# Binder mutations against a ribosomal protein uL13

The target is the large ribosomal subunit protein uL13 from the DPANN group of archaea, and the binder is a 91-residue minibinder.

Target: MMKVIDATNLVLGRMATRVAKLALSGEEVAVVNCEKAVISGRQNSIVARYKAREVRATPFRGPRRRRHPERIVKRAIRGMLPAGKWTENSRGRLAFGRVKCYLGIPTEFKDKPLETIEKASFLKVTTPYYLTIEKLSQLLKGGHN

Starting binder: MKKEIIEAIIDRLFDYAIENGDDALELMVIEFYGERIDELKETESADDFEDLYKELIKEYADGDEELEEDWEARSIPPVKEIAEEVLEEFR

In silico complex, binder last:
Amino acid sequence: MMKVIDATNLVLGRMATRVAKLALSGEEVAVVNCEKAVISGRQNSIVARYKAREVRATPFRGPRRRRHPERIVKRAIRGMLPAGKWTENSRGRLAFGRVKCYLGIPTEFKDKPLETIEKASFLKVTTPYYLTIEKLSQLLKGGHN
Amino acid sequence: MKKEIIEAIIDRLFDYAIENGDDALELMVIEFYGERIDELKETESADDFEDLYKELIKEYADGDEELEEDWEARSIPPVKEIAEEVLEEFR
């Protein structure tokens, strides 16, 4: 049975590690409301670093694909999986295949119970500053940020 | 530790993560700075910087020893090396 995680107000890194753990254990995971996840920290600082990364992006990868919230989230989850296992058809690669990320809540999940990850909640973080993935995506789309 | 030194360390760690395709380190460094800047200002050494970063790794690993060991093996050497380099440059 697919576990449906509501990303709303979850800190991206902490959420990503916990989704990665579920997937490594063999669970199928859907992450919904990806645009409502957050990165902790001051907006200007976060945006400045991601803009610097975008400028340095090479033409064959297209930073445009990283601008969609569900791809930002899915990539964060991929990074939390064990390093060096992507070329071996390993548990990390199989785990990554168990994860799907969505904007909002797709119709197929509207009747399903949504779960949260308490340990990833922004309420557990001491800083009051954050940036939603939706806002990050918007600020990166211009290419002039 | 002065904010300009902290930011220099964070910027180099972020560049290192990008250069090595380490998406976990990239995100952890951003969240580390955003959450711990006030604590980092109260530190003086690369060892203190490293200790705070290890606390973040433990929060992320949430008791999973394999993930904790993996992230420490990937992240602590560059964190320690870069923190030491930047502190030496500001002396």

Both the structures and the reported effects on binding are computed, the latter from an interface score; none comes from an experiment.

The site on the target is strongly basic. Its helices present Arg14, Arg18, Lys21, Arg49, Arg53, Arg56, Arg75 and Arg78, with greasier ground at Leu12, Tyr50 and Met80. The starting binder meets it with four helices and many acidic side chains. On helix 1, Asp11 and Asp15 form salt bridges with the target's Arg49 and Arg56. On helix 2, Asp23, Glu26, Glu31 and Glu35 pair with target arginines, while Leu27 and Ile30 supply greasy contact. Helix 3, the loop after it and helix 4 cover the target from Gly13 to Lys21 and around Met80.

## E31L, Y60L and R74W

This design scores far below the best design so far, which is still the starting one. On helix 2, Glu31 hydrogen-bonds to the backbone of the target's Gly13 and forms a salt bridge with Arg14; Leu31 only packs against them. On helix 3, Leu60 loses Tyr60's contacts with target Gly13 and Met80. On helix 4, Trp74 trades the target's Ala83 for Met80, Leu81 and Pro82. The polar partners lost at position 31 probably outweigh the added greasy contact, though the three mutations are not separated.

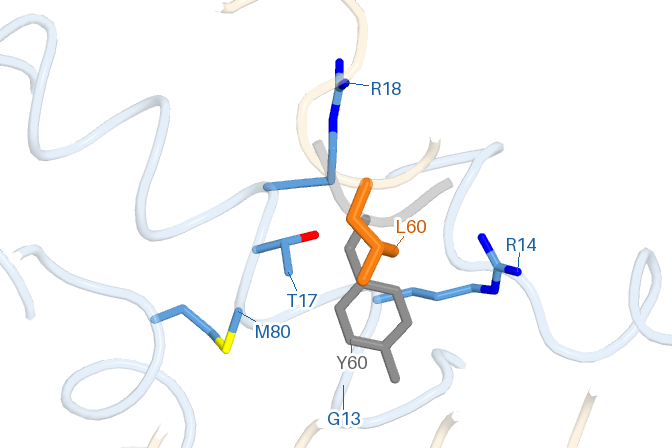
Y60L is shown with the old side chain gray, the new one orange, and target residues Gly13, Arg14, Thr17, Arg18 and Met80 in blue. Throughout, dashed lines are the polar contacts of just the one model drawn; a bond that most other predictions lack is treated as absent in the text.

## E7Y and E31H

Scoring far below the best design so far, this pair is not kept. Glu7, on helix 1, makes only slight contact with the target's Arg49, whereas Glu31 holds Gly13 and Arg14. The model finds no dependable placement for the mutant, so its new contacts cannot be read. Histidine lacks glutamate's full negative charge, which may weaken the pairing with target Arg14.

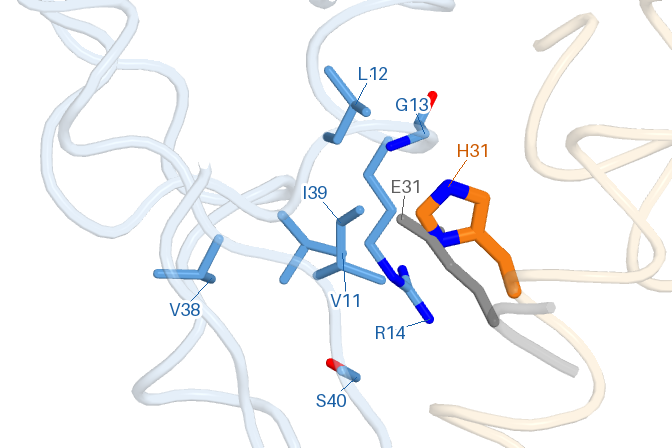
E31H is shown with target residues Val11, Leu12, Gly13, Arg14, Val38, Ile39 and Ser40.

## I30E and E35N

Again the score falls far below the best design so far. Ile30, on helix 2, packs against the target's Ile46 and Tyr50; Glu30 instead packs on Ile39 and Arg49 and forms a salt bridge with Arg49. Asn35 keeps Glu35's hydrogen bond to target Ser40 but loses the salt bridge with Arg14. Binder Asp11 also loses its bridge to Arg49, so the new charge at position 30 seems to replace a pairing rather than add one.

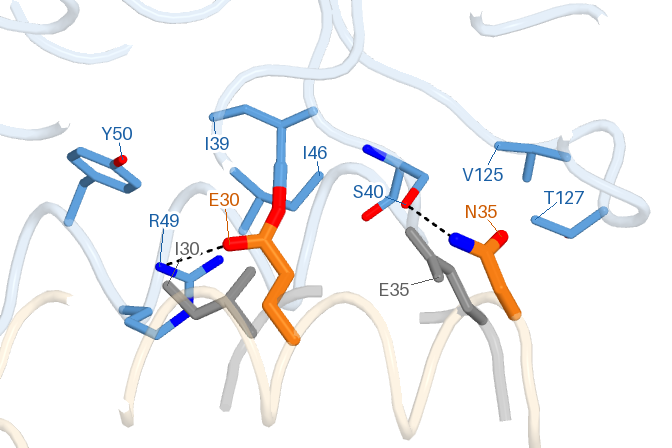
I30E and E35N are shown with target residues Ile39, Ser40, Ile46, Arg49, Tyr50, Val125 and Thr127.

## A24F, L27D and R74M

The best design so far stays in place, as this one scores far below it. Leu27, in the middle of helix 2, packs on the target's Leu12 and Gly13; Asp27 leaves them for salt bridges with Arg53 and Arg75. Phe24 still packs on target Met80, as Ala24 does, and Met74 has no steady contact. A charged side chain is likely a poor substitute where leucine meets a greasy patch, even with arginines in reach.

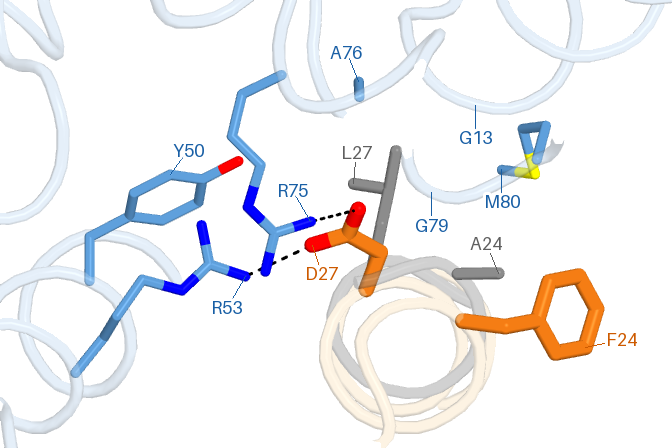
A24F and L27D are shown with target residues Gly13, Tyr50, Arg53, Arg75, Ala76, Gly79 and Met80.

## I10T, E31V and L56F

These mutations give a design far below the best design so far. Ile10 on helix 1 and Leu56 on helix 3 lie at the margin, grazing the target's Arg49 and Arg14. Glu31 is the more engaged residue, through Gly13 and Arg14. No reliable placement emerges for the mutant. Valine can neither hydrogen-bond through its side chain nor pair with an arginine, a plausible part of the loss.

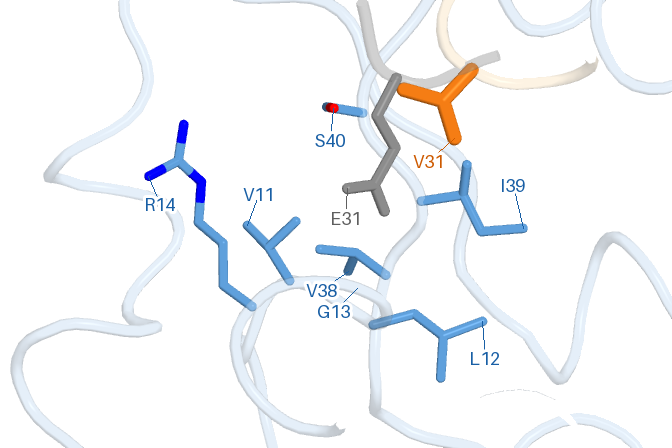
E31V is shown with target residues Val11, Leu12, Gly13, Arg14, Val38, Ile39 and Ser40.

## I18V and L27K

The score is far below that of the best design so far. Ile18, on helix 1, packs on the target's Arg53 and Arg56, and Leu27 covers Leu12 and Gly13. With the mutations, the model no longer places the binder with confidence. Lysine brings a positive charge to an arginine-rich surface, which probably hurts; the part played by the milder I18V is unknown.

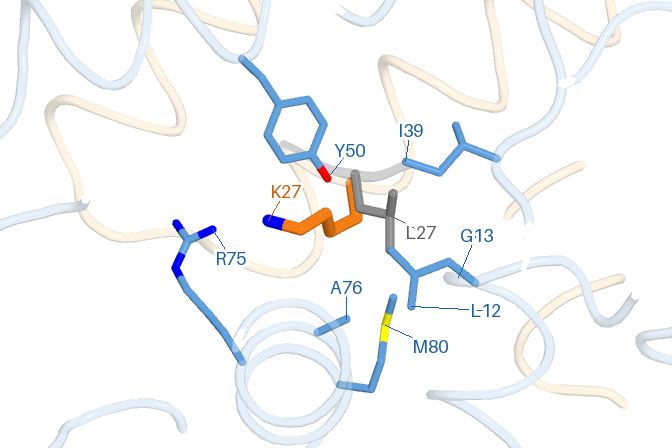
L27K is shown with target residues Leu12, Gly13, Ile39, Tyr50, Arg75, Ala76 and Met80.

## Y60H and D64W

This design scores level with the best design so far and does not replace it. On helix 3, His60 keeps Tyr60's packing on the target's Gly13 and Arg14 but gives up Thr17 and Met80. In the loop before helix 4, Asp64 touches only target Lys21, while Trp64 spreads over Thr17, Ala20, Lys21 and Leu24. Elsewhere, Glu31 loses its salt bridge with Arg14. The large aromatic's gains may simply offset these losses.

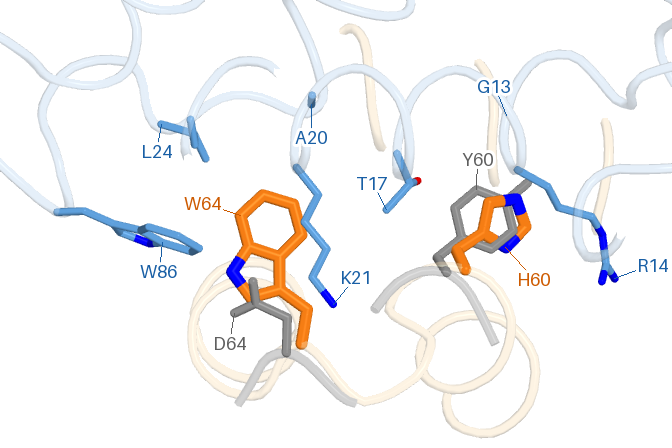
Y60H and D64W are shown with target residues Gly13, Arg14, Thr17, Ala20, Lys21, Leu24 and Trp86.

## D23E, L27T and I30K

Here the score drops far below the best design so far. All three positions lie on helix 2: Asp23 forms salt bridges with the target's Arg75 and Arg78, Leu27 packs on Leu12 and Gly13, and Ile30 packs on Ile46 and Tyr50. The mutant's placement is too uncertain to compare contacts. Threonine is smaller and more polar than leucine, and lysine adds positive charge near arginines, so either could contribute.

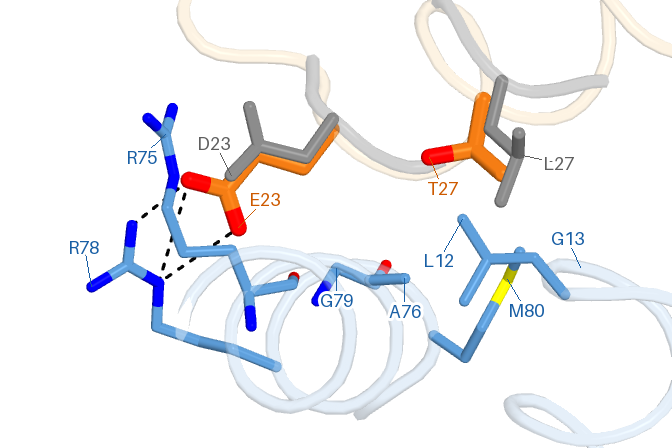
D23E and L27T are shown with target residues Leu12, Gly13, Arg75, Ala76, Arg78, Gly79 and Met80.

## A24M and E26H

This design scores above the best design so far and takes its place, so both mutations are carried forward. Met24 packs on the target's Met80, as Ala24 does. Glu26 packs on target Arg53 and forms a salt bridge with it; His26 gives up that bridge but hydrogen-bonds to the backbone of Arg49 and packs on Arg49, Tyr50 and Arg53. Histidine, both polar and aromatic, may suit this mixed surface, although the gain cannot be assigned to either mutation.

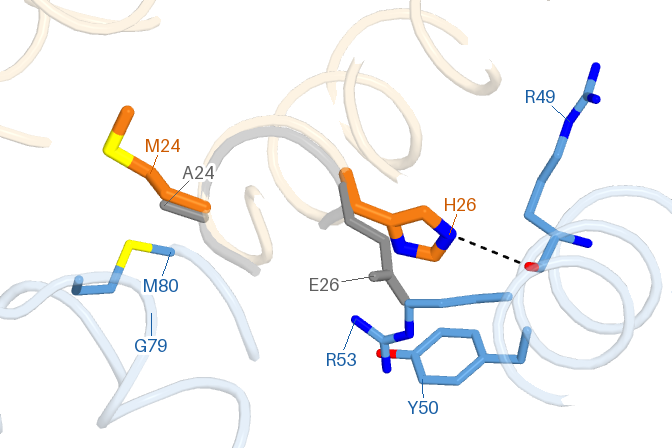
A24M and E26H are shown with target residues Arg49, Tyr50, Arg53, Gly79 and Met80.

## F14Y and R74V

Measured against the new best design so far, this one scores far below. On helix 1, Tyr14 packs on the target's Arg49 just as Phe14 does. On helix 4, Arg74 now hydrogen-bonds to the backbone of target Gly79, and Val74 has no steady contact at all. Valine's side chain has no polar group to replace that bond, a likely but unisolated cause.

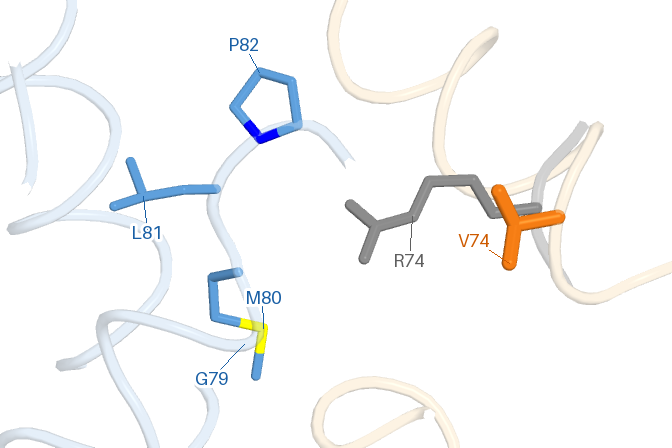
R74V is shown with target residues Gly79, Met80, Leu81 and Pro82.

## D15K and D23E

The outcome is a score below the best design so far, though not far below. Asp15, on helix 1, forms a salt bridge with the target's Arg56; Lys15 has no steady contact, and neighbouring Glu19 loses its own bridge to Arg56. Glu23 keeps Asp23's salt bridges with target Arg53 and Arg75. The contacts therefore point towards D15K, where like charges should repel, but do not prove it.

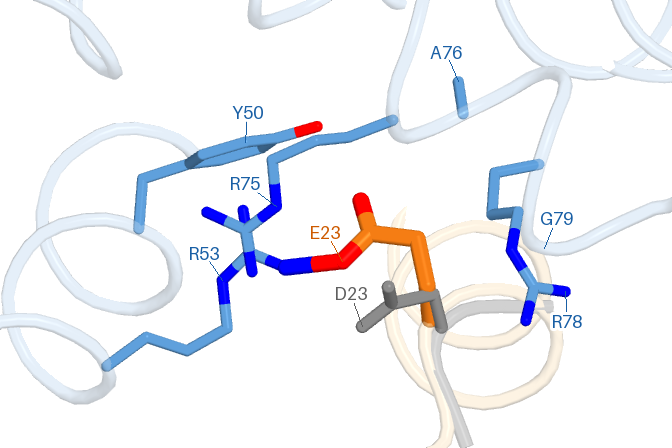
D23E is shown with target residues Tyr50, Arg53, Arg75, Ala76, Arg78 and Gly79.

## E19W, E35D and D62Y

Far below the best design so far, this design is set aside. On helix 1, Trp19 loses Glu19's salt bridge with the target's Arg56. Asp35 keeps the bridge to target Arg14 and the hydrogen bond to Ser40, but not the packing on Ser40 and Val125. In the loop after helix 3, Tyr62 gains a hydrogen bond to the backbone of Arg14 while losing Asp62's bridges to Arg18 and Lys119. Removing two negative charges from a basic surface is a reasonable explanation.

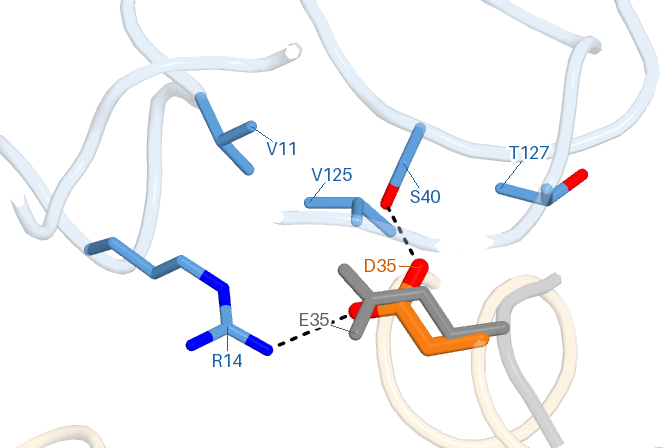
E35D is shown with target residues Val11, Arg14, Ser40, Val125 and Thr127.

## I18A and D62W

This pair scores below the best design so far. Ile18 packs on the target's Ala52, Arg53 and Arg56, whereas Ala18 only grazes Arg56. Trp62 packs on target Thr17, Arg18, Ile117 and Lys119 and hydrogen-bonds to Thr17, but loses the salt bridges with Arg18 and Lys119. Alanine's small size and the missing charge at position 62 could both matter.

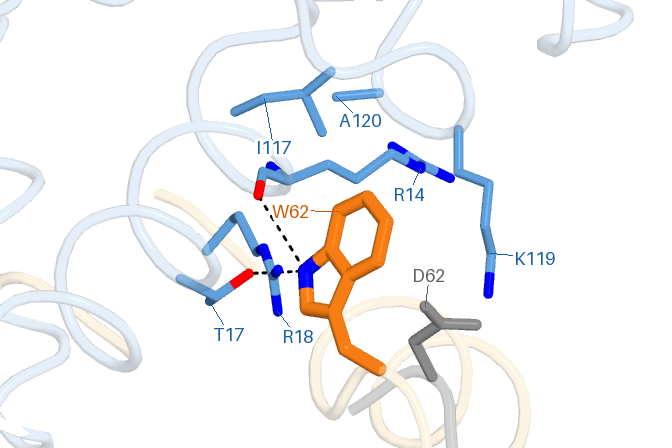
D62W is shown with target residues Arg14, Thr17, Arg18, Ile117, Lys119 and Ala120.

## I10F and E31Y

The score lies far below the best design so far. Phe10 grazes the target's Arg49 much as Ile10 does. Tyr31 keeps the hydrogen bond to the backbone of target Gly13 and adds packing on Gly13, Ile39 and Ser40. These local contacts do not explain the drop. Leu27 loses Gly13 and Glu35 loses its packing on Ser40 and Val125, so the bulkier side chain may be disturbing its neighbours.

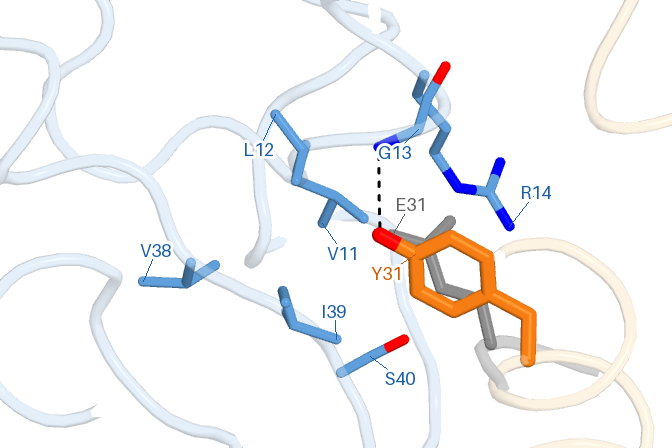
E31Y is shown with target residues Val11, Leu12, Gly13, Arg14, Val38, Ile39 and Ser40.

## D23E, E35N and R74E

Another score far below the best design so far follows from this trio. Before mutation, Asp23 pairs with the target's Arg53 and Arg75, Glu35 with Arg14, and Arg74 hydrogen-bonds to the backbone of Gly79. The mutant has no trustworthy placement, so the fate of these contacts is unknown. Asparagine's lack of charge opposite Arg14 is one probable weakness.

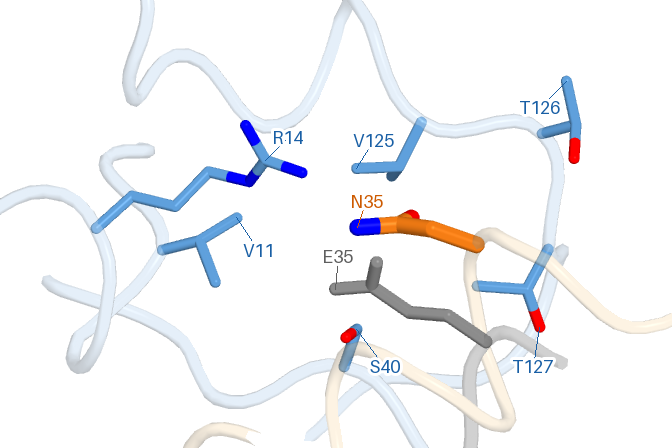
E35N is shown with target residues Val11, Arg14, Ser40, Val125, Thr126 and Thr127.

## E31D and E35D

Both helix 2 glutamates become aspartates, and the design scores far below the best design so far. Asp31 barely reaches the target's Val11, Gly13, Arg14 and Ser40, without Glu31's hydrogen bond to Gly13. Asp35 retains the salt bridge with target Arg14 but loses the hydrogen bond to Ser40 and the packing there and on Val125. The charge is unchanged, so the shorter side chain is the likely problem.

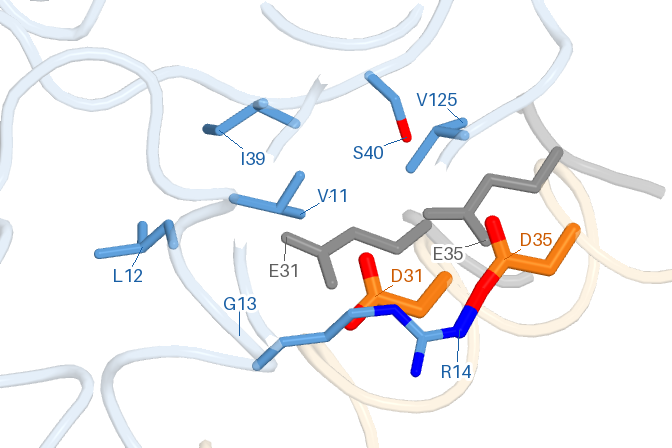
E31D and E35D are shown with target residues Val11, Leu12, Gly13, Arg14, Ile39, Ser40 and Val125.

## M28F, L67F and D70M

This design scores above the best design so far and replaces it, carrying all three mutations forward. On helix 2, Met28 hardly meets the target's Met80, while Phe28 packs on both Thr17 and Met80. On helix 4, Phe67 adds Leu24 to Leu67's contact with target Lys21, and Met70 packs on Pro82 where Asp70 has no steady contact. Larger or greasier side chains appear to cover more of the surface, but the credit remains shared.

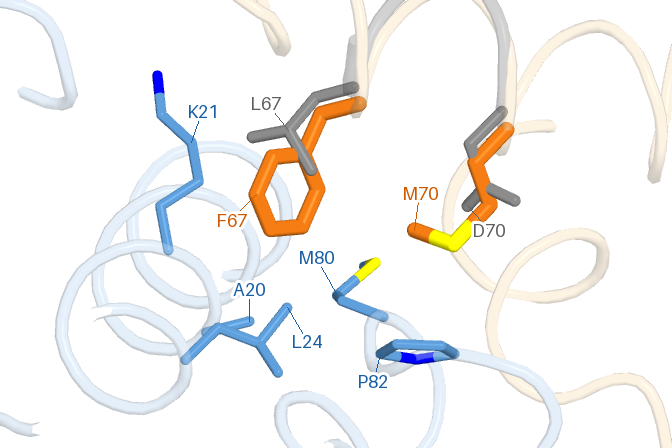
L67F and D70M are shown with target residues Ala20, Lys21, Leu24, Met80 and Pro82.

## L27F and R74V

Compared with the updated best design so far, this one scores far below. Phe27 leaves the target's Leu12 and Gly13 and packs on Arg75 and Ala76 instead. Val74 loses Arg74's hydrogen bonds to the backbone of target Gly79 and Leu81, and His26 loses its own to Arg49. Phenylalanine may be too large for leucine's place, although R74V clouds the comparison.

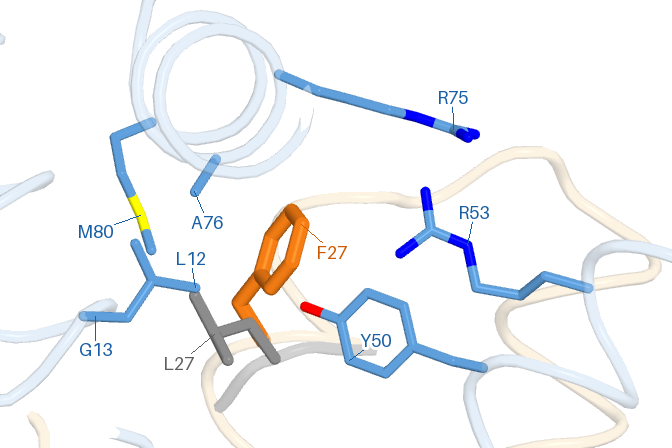
L27F is shown with target residues Leu12, Gly13, Tyr50, Arg53, Arg75, Ala76 and Met80.

## D23S and L27Q

With these mutations the score is far below the best design so far. Ser23 packs on the target's Gly79 but loses Asp23's salt bridges with Arg53, Arg75 and Arg78. Gln27 swaps target Leu12 and Gly13 for Met80, and Phe28 lets go of Thr17 and Met80. An uncharged serine cannot pair with arginines, and a polar glutamine is a weak stand-in for leucine; both probably count.

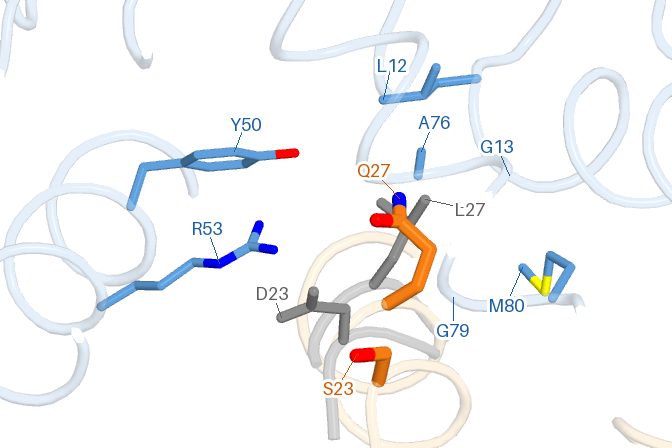
D23S and L27Q are shown with target residues Leu12, Gly13, Tyr50, Arg53, Ala76, Gly79 and Met80.

## The best design overall

The best design overall carries A24M, E26H, M28F, L67F and D70M, and scores far above the starting design.

Final binder: MKKEIIEAIIDRLFDYAIENGDDMLHLFVIEFYGERIDELKETESADDFEDLYKELIKEYADGDEEFEEMWEARSIPPVKEIAEEVLEEFR

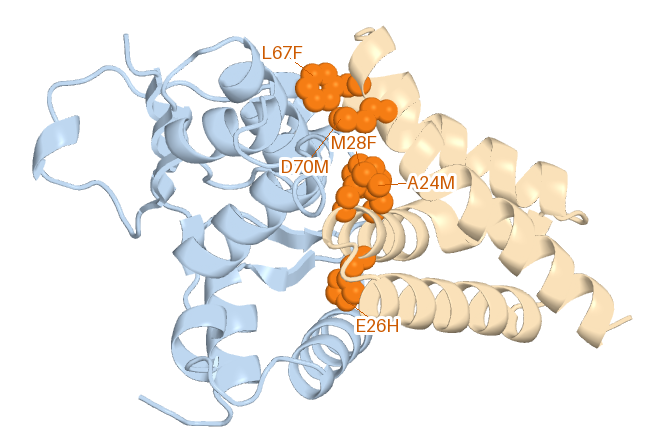
The whole final complex is shown with the target pale blue, the binder pale orange, and the side chains that differ from the start as orange spheres.

## What this target wants from a binder

The predictions favor an acidic binder with a few well-placed greasy side chains. Helix 2 carries much of the interface. Glutamate is favored at positions 31 and 35, facing the target's Gly13, Arg14 and Ser40: every replacement tried there, aspartate included, sits in a losing design, though always alongside other mutations. Position 23 favors an acidic residue for the target's Arg53, Arg75 and Arg78; aspartate is the safer choice, since glutamate appears only in losing combinations.

Leucine is favored at position 27, against the target's Leu12 and Gly13. Charged, polar and larger aromatic substitutes all lose in company. Ile30 is best left greasy, and Ile18 is best left as it is. Nearby, methionine at 24, histidine at 26 and phenylalanine at 28 belong to winning combinations, without proof of their separate worth.

Around the edge, acidic residues at 15, 19 and 62 suit the target's Arg56, Arg18 and Lys119. Arginine at 74 is favored for its hydrogen bonds to the target's backbone near Gly79, and greasy residues at 67 and 70 cover Lys21, Leu24 and Pro82. Positions 60 and 64 look more tolerant, as Y60H with D64W leaves the score level.

The predictions advise against adding positive charge near the target's arginines, and binder Arg36, close to Arg14, remains a possible weakness. They also caution against trading a salt bridge for bulk alone: extra contact often accompanies a lower score.